The target is a bacterial DUF3892 domain-containing protein: MANTAQIQCINKTNRYSAHDRISHVGGTYPSRWKLTQEEAIAAIESGQWQFYVSVGGQTAWVIVARSSAGNKYLKTQNDGEQPNNLLSLPECP

The starting binder is a nanobody (VHH) of 115 residues: QLQLVESGGGLVQAGGSMRLSCAASRNIANDRVGWHRQAPGKQRELVAKIYADETGYADSVKGRFTISRDNTKNTVYLQMNSLKVEDTAVYYCAARELLETDKYWGQGTQVTVSS

Modelled complex:
Amino acid sequence: MANTAQIQCINKTNRYSAHDRISHVGGTYPSRWKLTQEEAIAAIESGQWQFYVSVGGQTAWVIVARSSAGNKYLKTQNDGEQPNNLLSLPECP
Amino acid sequence: QLQLVESGGGLVQAGGSMRLSCAASRNIANDRVGWHRQAPGKQRELVAKIYADETGYADSVKGRFTISRDNTKNTVYLQMNSLKVEDTAVYYCAARELLETDKYWGQGTQVTVSS
């Protein structure tokens, strides 16, 4: 079975394309952690990790998407092109 | 428990090449693995890191050093090219699970670059 962790925070960039708005994702369980978006993508694509968010009391799985130019990025299954559920999370410390 | 053993160090002339190996006692395909170095009188510094296909390098070694892995041998490598006297140090392998902060360290291997 894949390992599971909740993403509870993100860090934003000064860019606005879907693929590069988010620089980091993080959480507090099992202890405080932070990964670059690229590391989180690699973890998902390895098949060893899956991540979720909780927004408005609903959980959503985080997936790897591709922009029209082929750049990989994170969003949730419920998002359109922009990773809005992730973007709603507070900034990681 | 994880045990890491570095090998491949030794004496090399400036401009030469050397490959270090870090053998792990278990599968480390899903760990973050890094090479660090410590020169006499200096603090240990990260040189290169790898997680899955993602790599990173210190500015002082970019273009000269390459980190890679062979998951069938539970081994991570550091290929060091165009070596400089400033690269002289004890090189340490470190690994940790993706979301963990504590690292496991090897015992180190000496690299000495002579002019």

The site spans a helix and neighboring strands. On the strands, the target's Trp33, Leu35 and Trp49 form a hydrophobic patch. The helix offers the small side chains of Ala42 and Ala43 beside acidic Glu38 and Glu39, and Gln48 sits in a nearby loop.

The nanobody reaches this surface with all three binding loops, CDR1 to CDR3. Residues are numbered sequentially along each chain, not by an antibody scheme. Every structure and binding effect here comes from computation rather than measurement. Each mutant is built from the best design so far, the incumbent, and compared with it.

## Mutant 1: positions 54 and 99

Two replacements arrive together, glutamate 54 to aspartate in CDR2 and leucine 99 to isoleucine in CDR3. Glu54 rests against the target's Glu38, while Leu99 lies across its Trp33, Leu35 and Trp49.

The mutant ranks far worse, and no reliable binding geometry emerges. Both replacements preserve chemistry but alter shape, and either could be responsible.

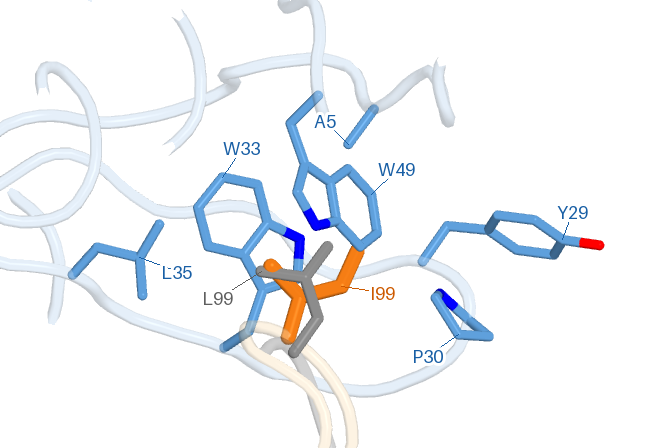
Leucine 99 to isoleucine, with the old side chain in gray, the new one in orange, and target residues including Trp33, Leu35 and Trp49 in blue. Throughout, dashed lines are the polar contacts of just the one model drawn; only those that persist from model to model count as bonds in the text.

## Mutant 2: positions 54 and 98

Glutamate 54 to aspartate is now paired with leucine 98 to proline. Glu54 contacts the target's Glu38, and Leu98, in CDR3, sits on its Leu35 and Trp49.

This is a much poorer predicted binder, with an uncertain placement. Proline shortens the side chain's reach and constrains the backbone, but its effect cannot be separated from the aspartate's.

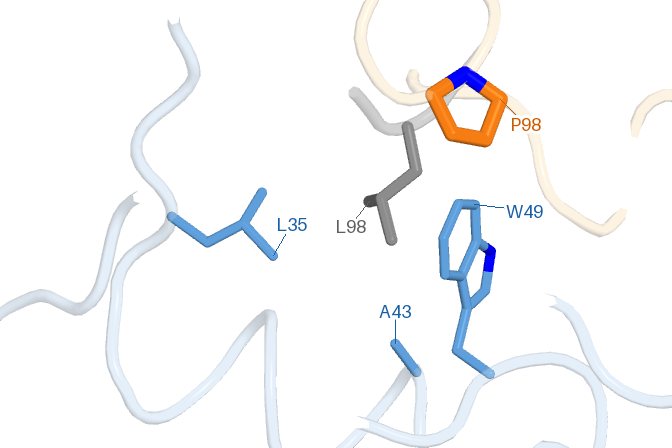
Leucine 98 to proline, overlaid on the incumbent's pose, near target Leu35, Ala43 and Trp49.

## Mutant 3: positions 98 and 99

Leucine 98 to phenylalanine and leucine 99 to asparagine change both residues that cover the target's hydrophobic patch.

Together they are expected to hurt badly, and the new contacts cannot be read with confidence. The ring may be too bulky, the amide too polar, or both.

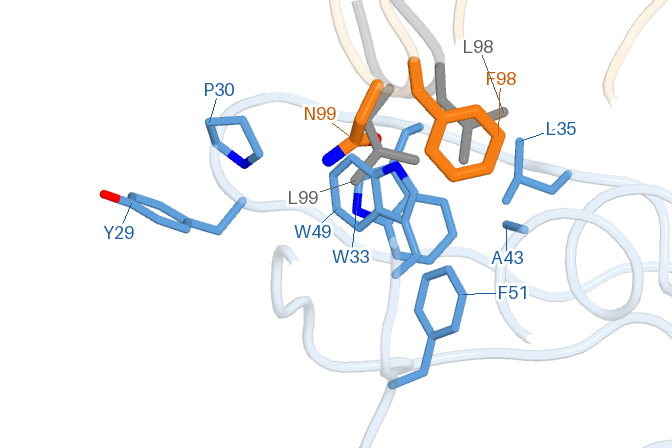
Leucine 98 to phenylalanine and leucine 99 to asparagine, overlaid on the incumbent's pose, near target Trp33, Leu35 and Trp49.

## Mutant 4: glutamate at 98

Leucine 98 to glutamate puts an acid where the binder meets the target's Leu35 and Trp49.

The replacement is predicted to destabilize the complex severely, leaving no well-defined arrangement. A carboxylate is costly to take out of water, and these nonpolar neighbors probably offer little in return.

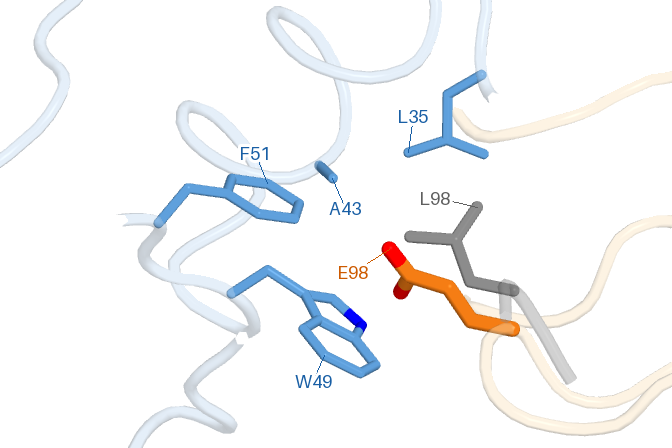
Leucine 98 to glutamate, overlaid on the incumbent's pose, beside target Leu35 and Trp49.

## Mutant 5: methionine at 98

Leucine 98 to methionine trades the branched side chain on the target's Leu35 and Trp49 for a longer, unbranched one.

The mutant ranks worse, though the drop is smaller than with glutamate. Its position on the target is also uncertain. Staying hydrophobic may limit the damage, while the flexible chain may fit less snugly than leucine.

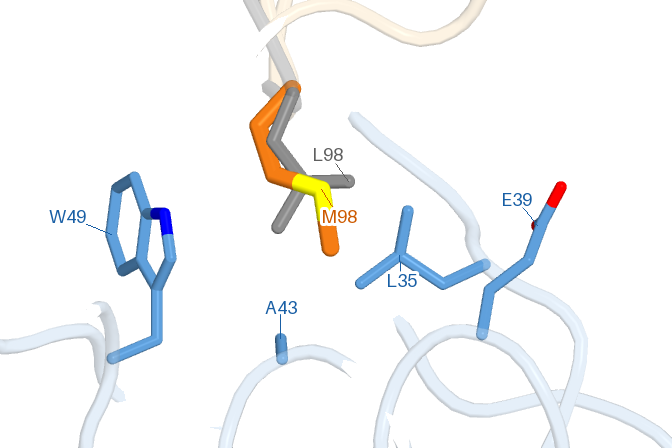
Leucine 98 to methionine among target Leu35, Glu39, Ala43 and Trp49.

## Mutant 6: leucine at 32

In CDR1, the replacement is arginine 32 to leucine. Arg32 forms a salt bridge with the target's Glu39.

The result is far superior by the score and becomes the incumbent. Leu32 only grazes Glu39, but the binder's Tyr51 gains a hydrogen bond to the target's Gln48. Perhaps removing the long arginine lets the loops settle more closely. A salt bridge must repay the cost of stripping water from its charges, so its presence does not guarantee a benefit.

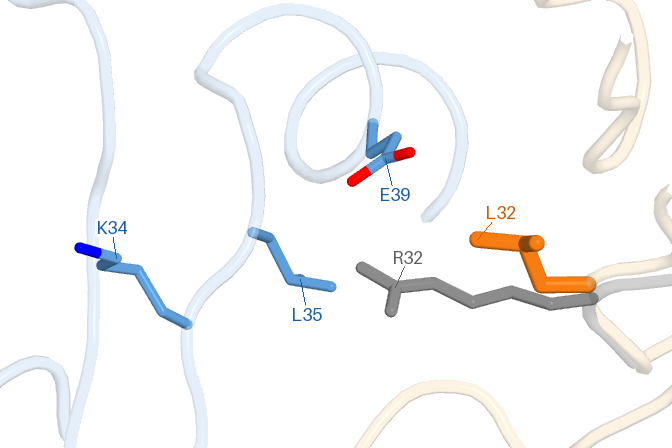
Arginine 32 to leucine near target Lys34, Leu35 and Glu39.

## Mutant 7: valine at 51

With Leu32 carried forward, the next replacement is tyrosine 51 to valine in CDR2. Tyr51 lies against the target's Ala42, Ala43 and Gln48 and hydrogen-bonds to that glutamine.

Valine makes a far poorer predicted binder, with no dependable placement. It is probably too short to cover the alanines, and its side chain cannot hydrogen-bond.

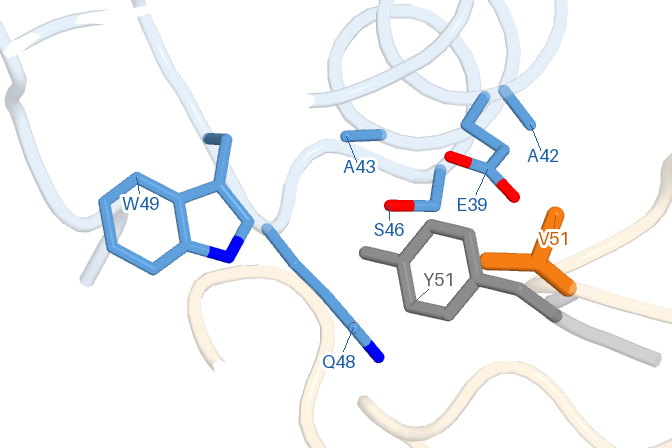
Tyrosine 51 to valine facing target Ala42, Ala43 and Gln48.

## Mutant 8: arginine at 51

Tyrosine 51 to arginine swaps the ring on the target's alanines and Gln48 for a long, positively charged side chain.

It ranks far worse, and its contacts are unresolved. Arginine has reach and hydrogen-bond donors, which suggests those are insufficient here. The alanine surface may prefer a neutral ring.

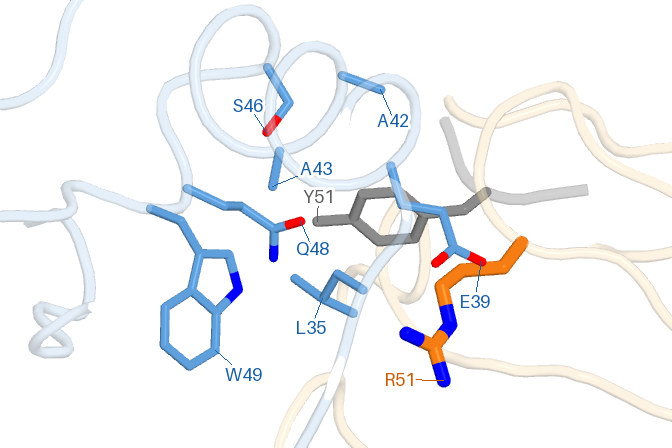
Tyrosine 51 to arginine near target Glu39, Ala42, Ala43 and Gln48.

## Mutant 9: alanine at 100

Glutamate 100 to alanine trims a CDR3 residue that just brushes the target's Ser31.

The ranking is essentially unchanged, so the incumbent keeps Glu100. Ala100 makes no consistent contact with the target, as might be expected of a peripheral position that contributes little.

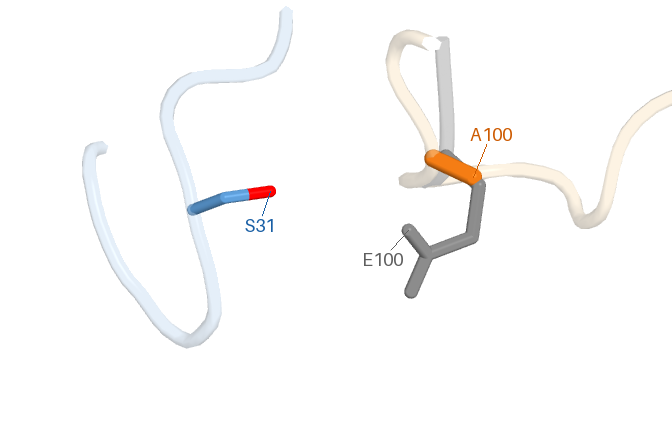
Glutamate 100 to alanine beside target Ser31.

## Mutant 10: lysine at 98

Leucine 98 to lysine brings a positive charge to the contact with the target's Leu35 and Trp49.

By the score, the mutant is far inferior, and it has no convincing bound arrangement. Since glutamate also fares badly here, the patch seems to reject charge of either sign.

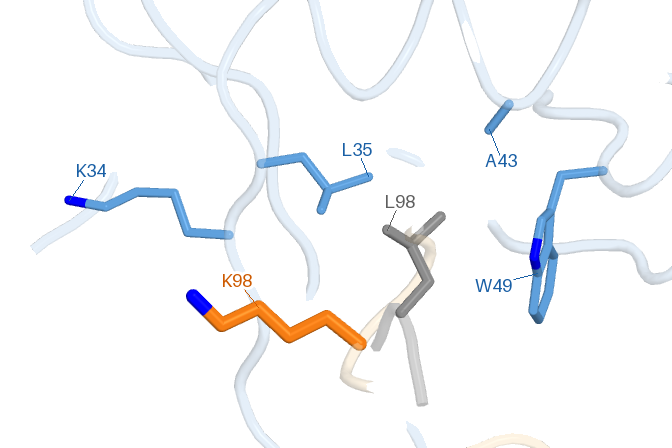
Leucine 98 to lysine near target Lys34, Leu35 and Trp49.

## Mutant 11: isoleucine at 98

Leucine 98 to isoleucine keeps the size of the side chain on the target's Leu35 and Trp49 but moves its branch toward the backbone.

The replacement is expected to hurt a great deal. Ile98 still lies against both partners, so the contacts do not explain the loss. Leucine's exact shape, or the loop conformation it allows, may be what counts.

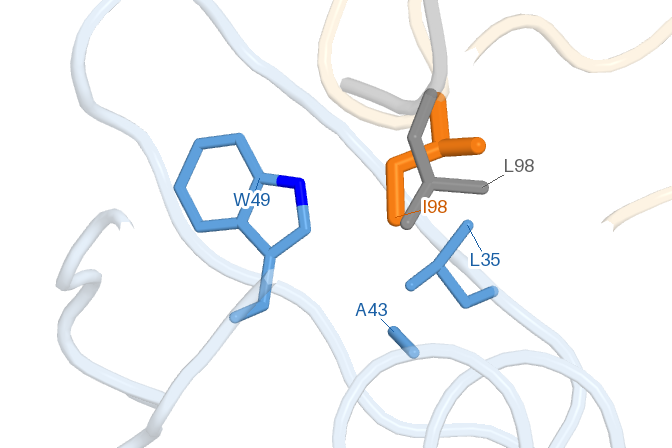
Leucine 98 to isoleucine with target Leu35, Ala43 and Trp49.

## Mutant 12: positions 51 and 101

Tyrosine 51 to glutamine comes with threonine 101 to tryptophan. Tyr51 engages the target's Ala42, Ala43 and Gln48, whereas Thr101 in CDR3 only skims its Arg32.

The pair ranks far worse and cannot be placed reliably. Losing the tyrosine is a plausible cause, given the earlier mutants, but the bulky tryptophan may contribute.

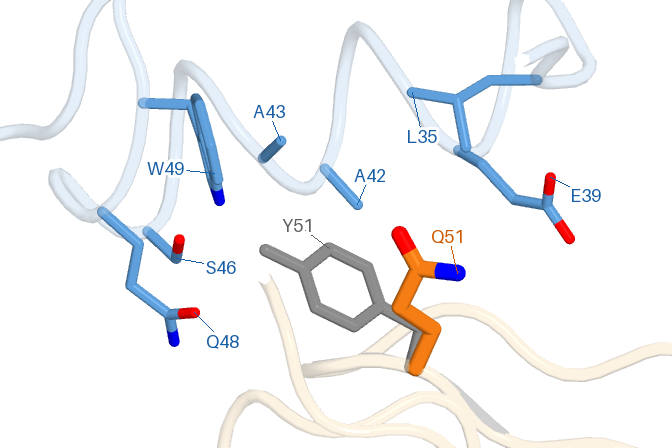
Tyrosine 51 to glutamine, overlaid on the incumbent's pose, near target Ala42, Ala43 and Gln48.

## Mutant 13: proline at 30

Asparagine 30 to proline removes a CDR1 side chain that leans on the target's Gln48 and hydrogen-bonds to it.

This is a better predicted binder, and it takes over as the incumbent. Pro30 has only slight contact with Gln48, but the backbone of the binder's Ala29 now makes a hydrogen bond to that residue. Proline may hold the loop in a shape that presents this backbone to the target.

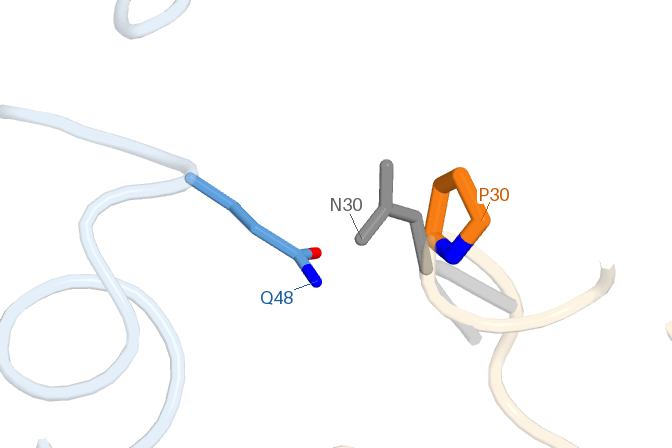
Asparagine 30 to proline beside target Gln48.

## Mutant 14: positions 54 and 100

On top of Leu32 and Pro30 come glutamate 54 to tyrosine and glutamate 100 to alanine. Glu54 sits against the target's Glu38 and Glu39, and Glu100 lightly touches the target's Pro30 and Ser31.

The combination is predicted to stabilize the complex, and both replacements carry forward. Tyr54 contacts the same glutamates, while Ala100 has no lasting partner. Because Ala100 alone makes little difference in an earlier incumbent, Tyr54 is the likelier source of the gain. It may relieve repulsion between acids while offering a broader packing surface.

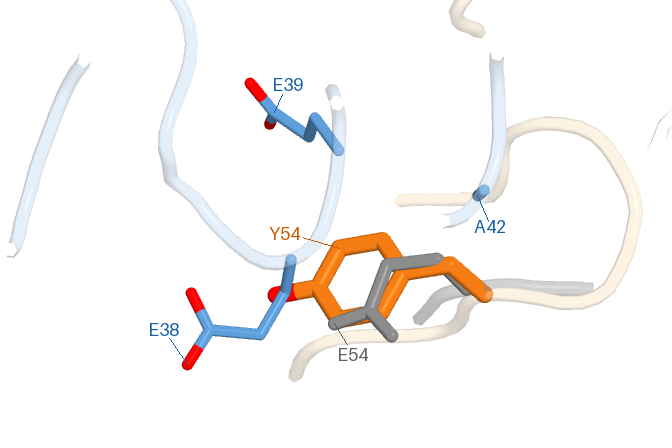
Glutamate 54 to tyrosine near target Glu38, Glu39 and Ala42.

## Mutant 15: positions 51 and 96

This mutant combines tyrosine 51 to histidine with arginine 96 to phenylalanine. Tyr51 covers the target's alanines and bonds to its Gln48, while Arg96 in CDR3 has glancing contact with its Lys34, Leu35 and Glu39.

It ranks far below the incumbent, without a trustworthy binding geometry. Histidine's smaller ring may not span tyrosine's contacts, though the replacement at 96 could also be responsible.

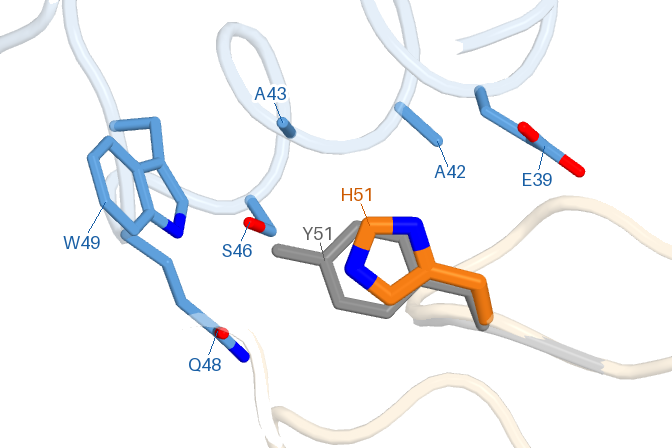
Tyrosine 51 to histidine, overlaid on the incumbent's pose, near target Ala42, Ala43 and Gln48.

## Mutant 16: proline at 51

Tyrosine 51 to proline takes away the aromatic ring on the target's Ala42 and Ala43, along with the hydrogen bond to its Gln48.

Strong destabilization is predicted. The nanobody shifts, placing Pro51 against the target's Glu39 and Ala42. The binder's Pro30 and Leu98 gain packing on Gln48 and Ala43, respectively. However, Ala29 loses its bond to Gln48, Tyr54 leaves Glu39, and Leu99 leaves Leu35. Tyr51 thus appears to help position all three loops.

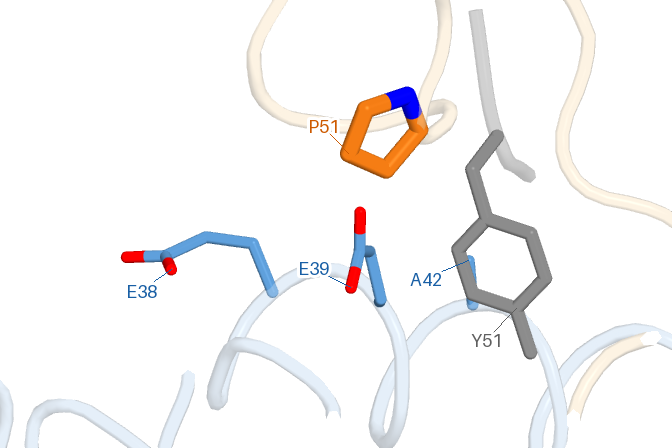
Tyrosine 51 to proline, with the incumbent overlaid on the new pose, near target Glu38, Glu39 and Ala42.

## Mutant 17: positions 98 and 101

Leucine 98 to glycine accompanies threonine 101 to glutamate. Leu98 rests on the target's Leu35 and Trp49, and Thr101 grazes its Ser31 and Arg32.

The mutant is a much poorer predicted binder, and its interface is ill-defined. Glycine probably leaves the patch partly uncovered and loosens the loop, although the added charge cannot be ruled out as a cause.

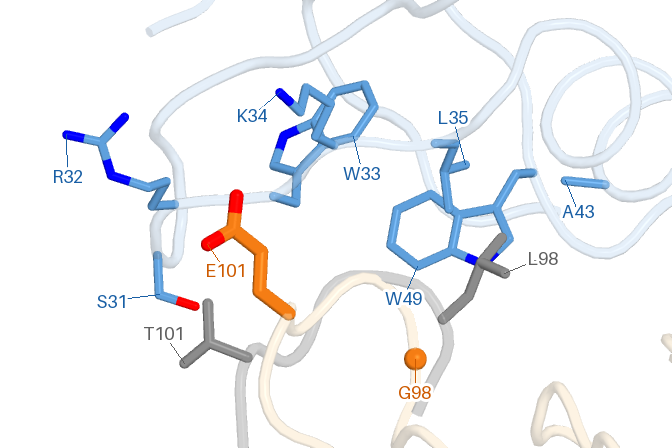
Leucine 98 to glycine and threonine 101 to glutamate near target Ser31, Arg32, Leu35 and Trp49.

## The top-ranked design

The best design overall is mutant 14: QLQLVESGGGLVQAGGSMRLSCAASRNIAPDLVGWHRQAPGKQRELVAKIYADYTGYADSVKGRFTISRDNTKNTVYLQMNSLKVEDTAVYYCAARELLATDKYWGQGTQVTVSS

It differs from the start by Pro30, Leu32, Tyr54 and Ala100, ranks far better, and has a confidently predicted interface. In this complex Leu32 rests against the target's Glu39, which also forms a salt bridge with the binder's Lys49.

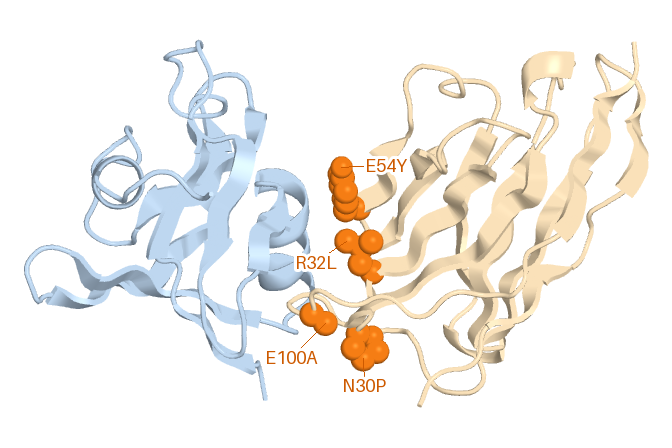
The whole final complex, with the target in pale blue, the binder in pale orange, and side chains that differ from the start as orange spheres.

## What this target wants

The predictions favor leucines at binder positions 98 and 99, covering the patch formed by the target's Trp33, Leu35 and Trp49. At 98, charge is best avoided, and even methionine and isoleucine rank worse. The case for Leu99 is less direct, since it is never replaced alone. Position 51 calls for tyrosine, lying on the target's Ala42 and Ala43 and hydrogen-bonding to Gln48. Valine, arginine and proline there are each expected to hurt badly.

Around these anchors, the predictions prefer leucine to arginine at 32, proline to asparagine at 30, and probably tyrosine to an acid at 54, opposite the target's Glu38 and Glu39. Position 100 accepts either glutamate or alanine. The favored approach is to preserve the exact shapes of the central side chains and vary their neighbors, even where that means giving up a salt bridge or a hydrogen bond.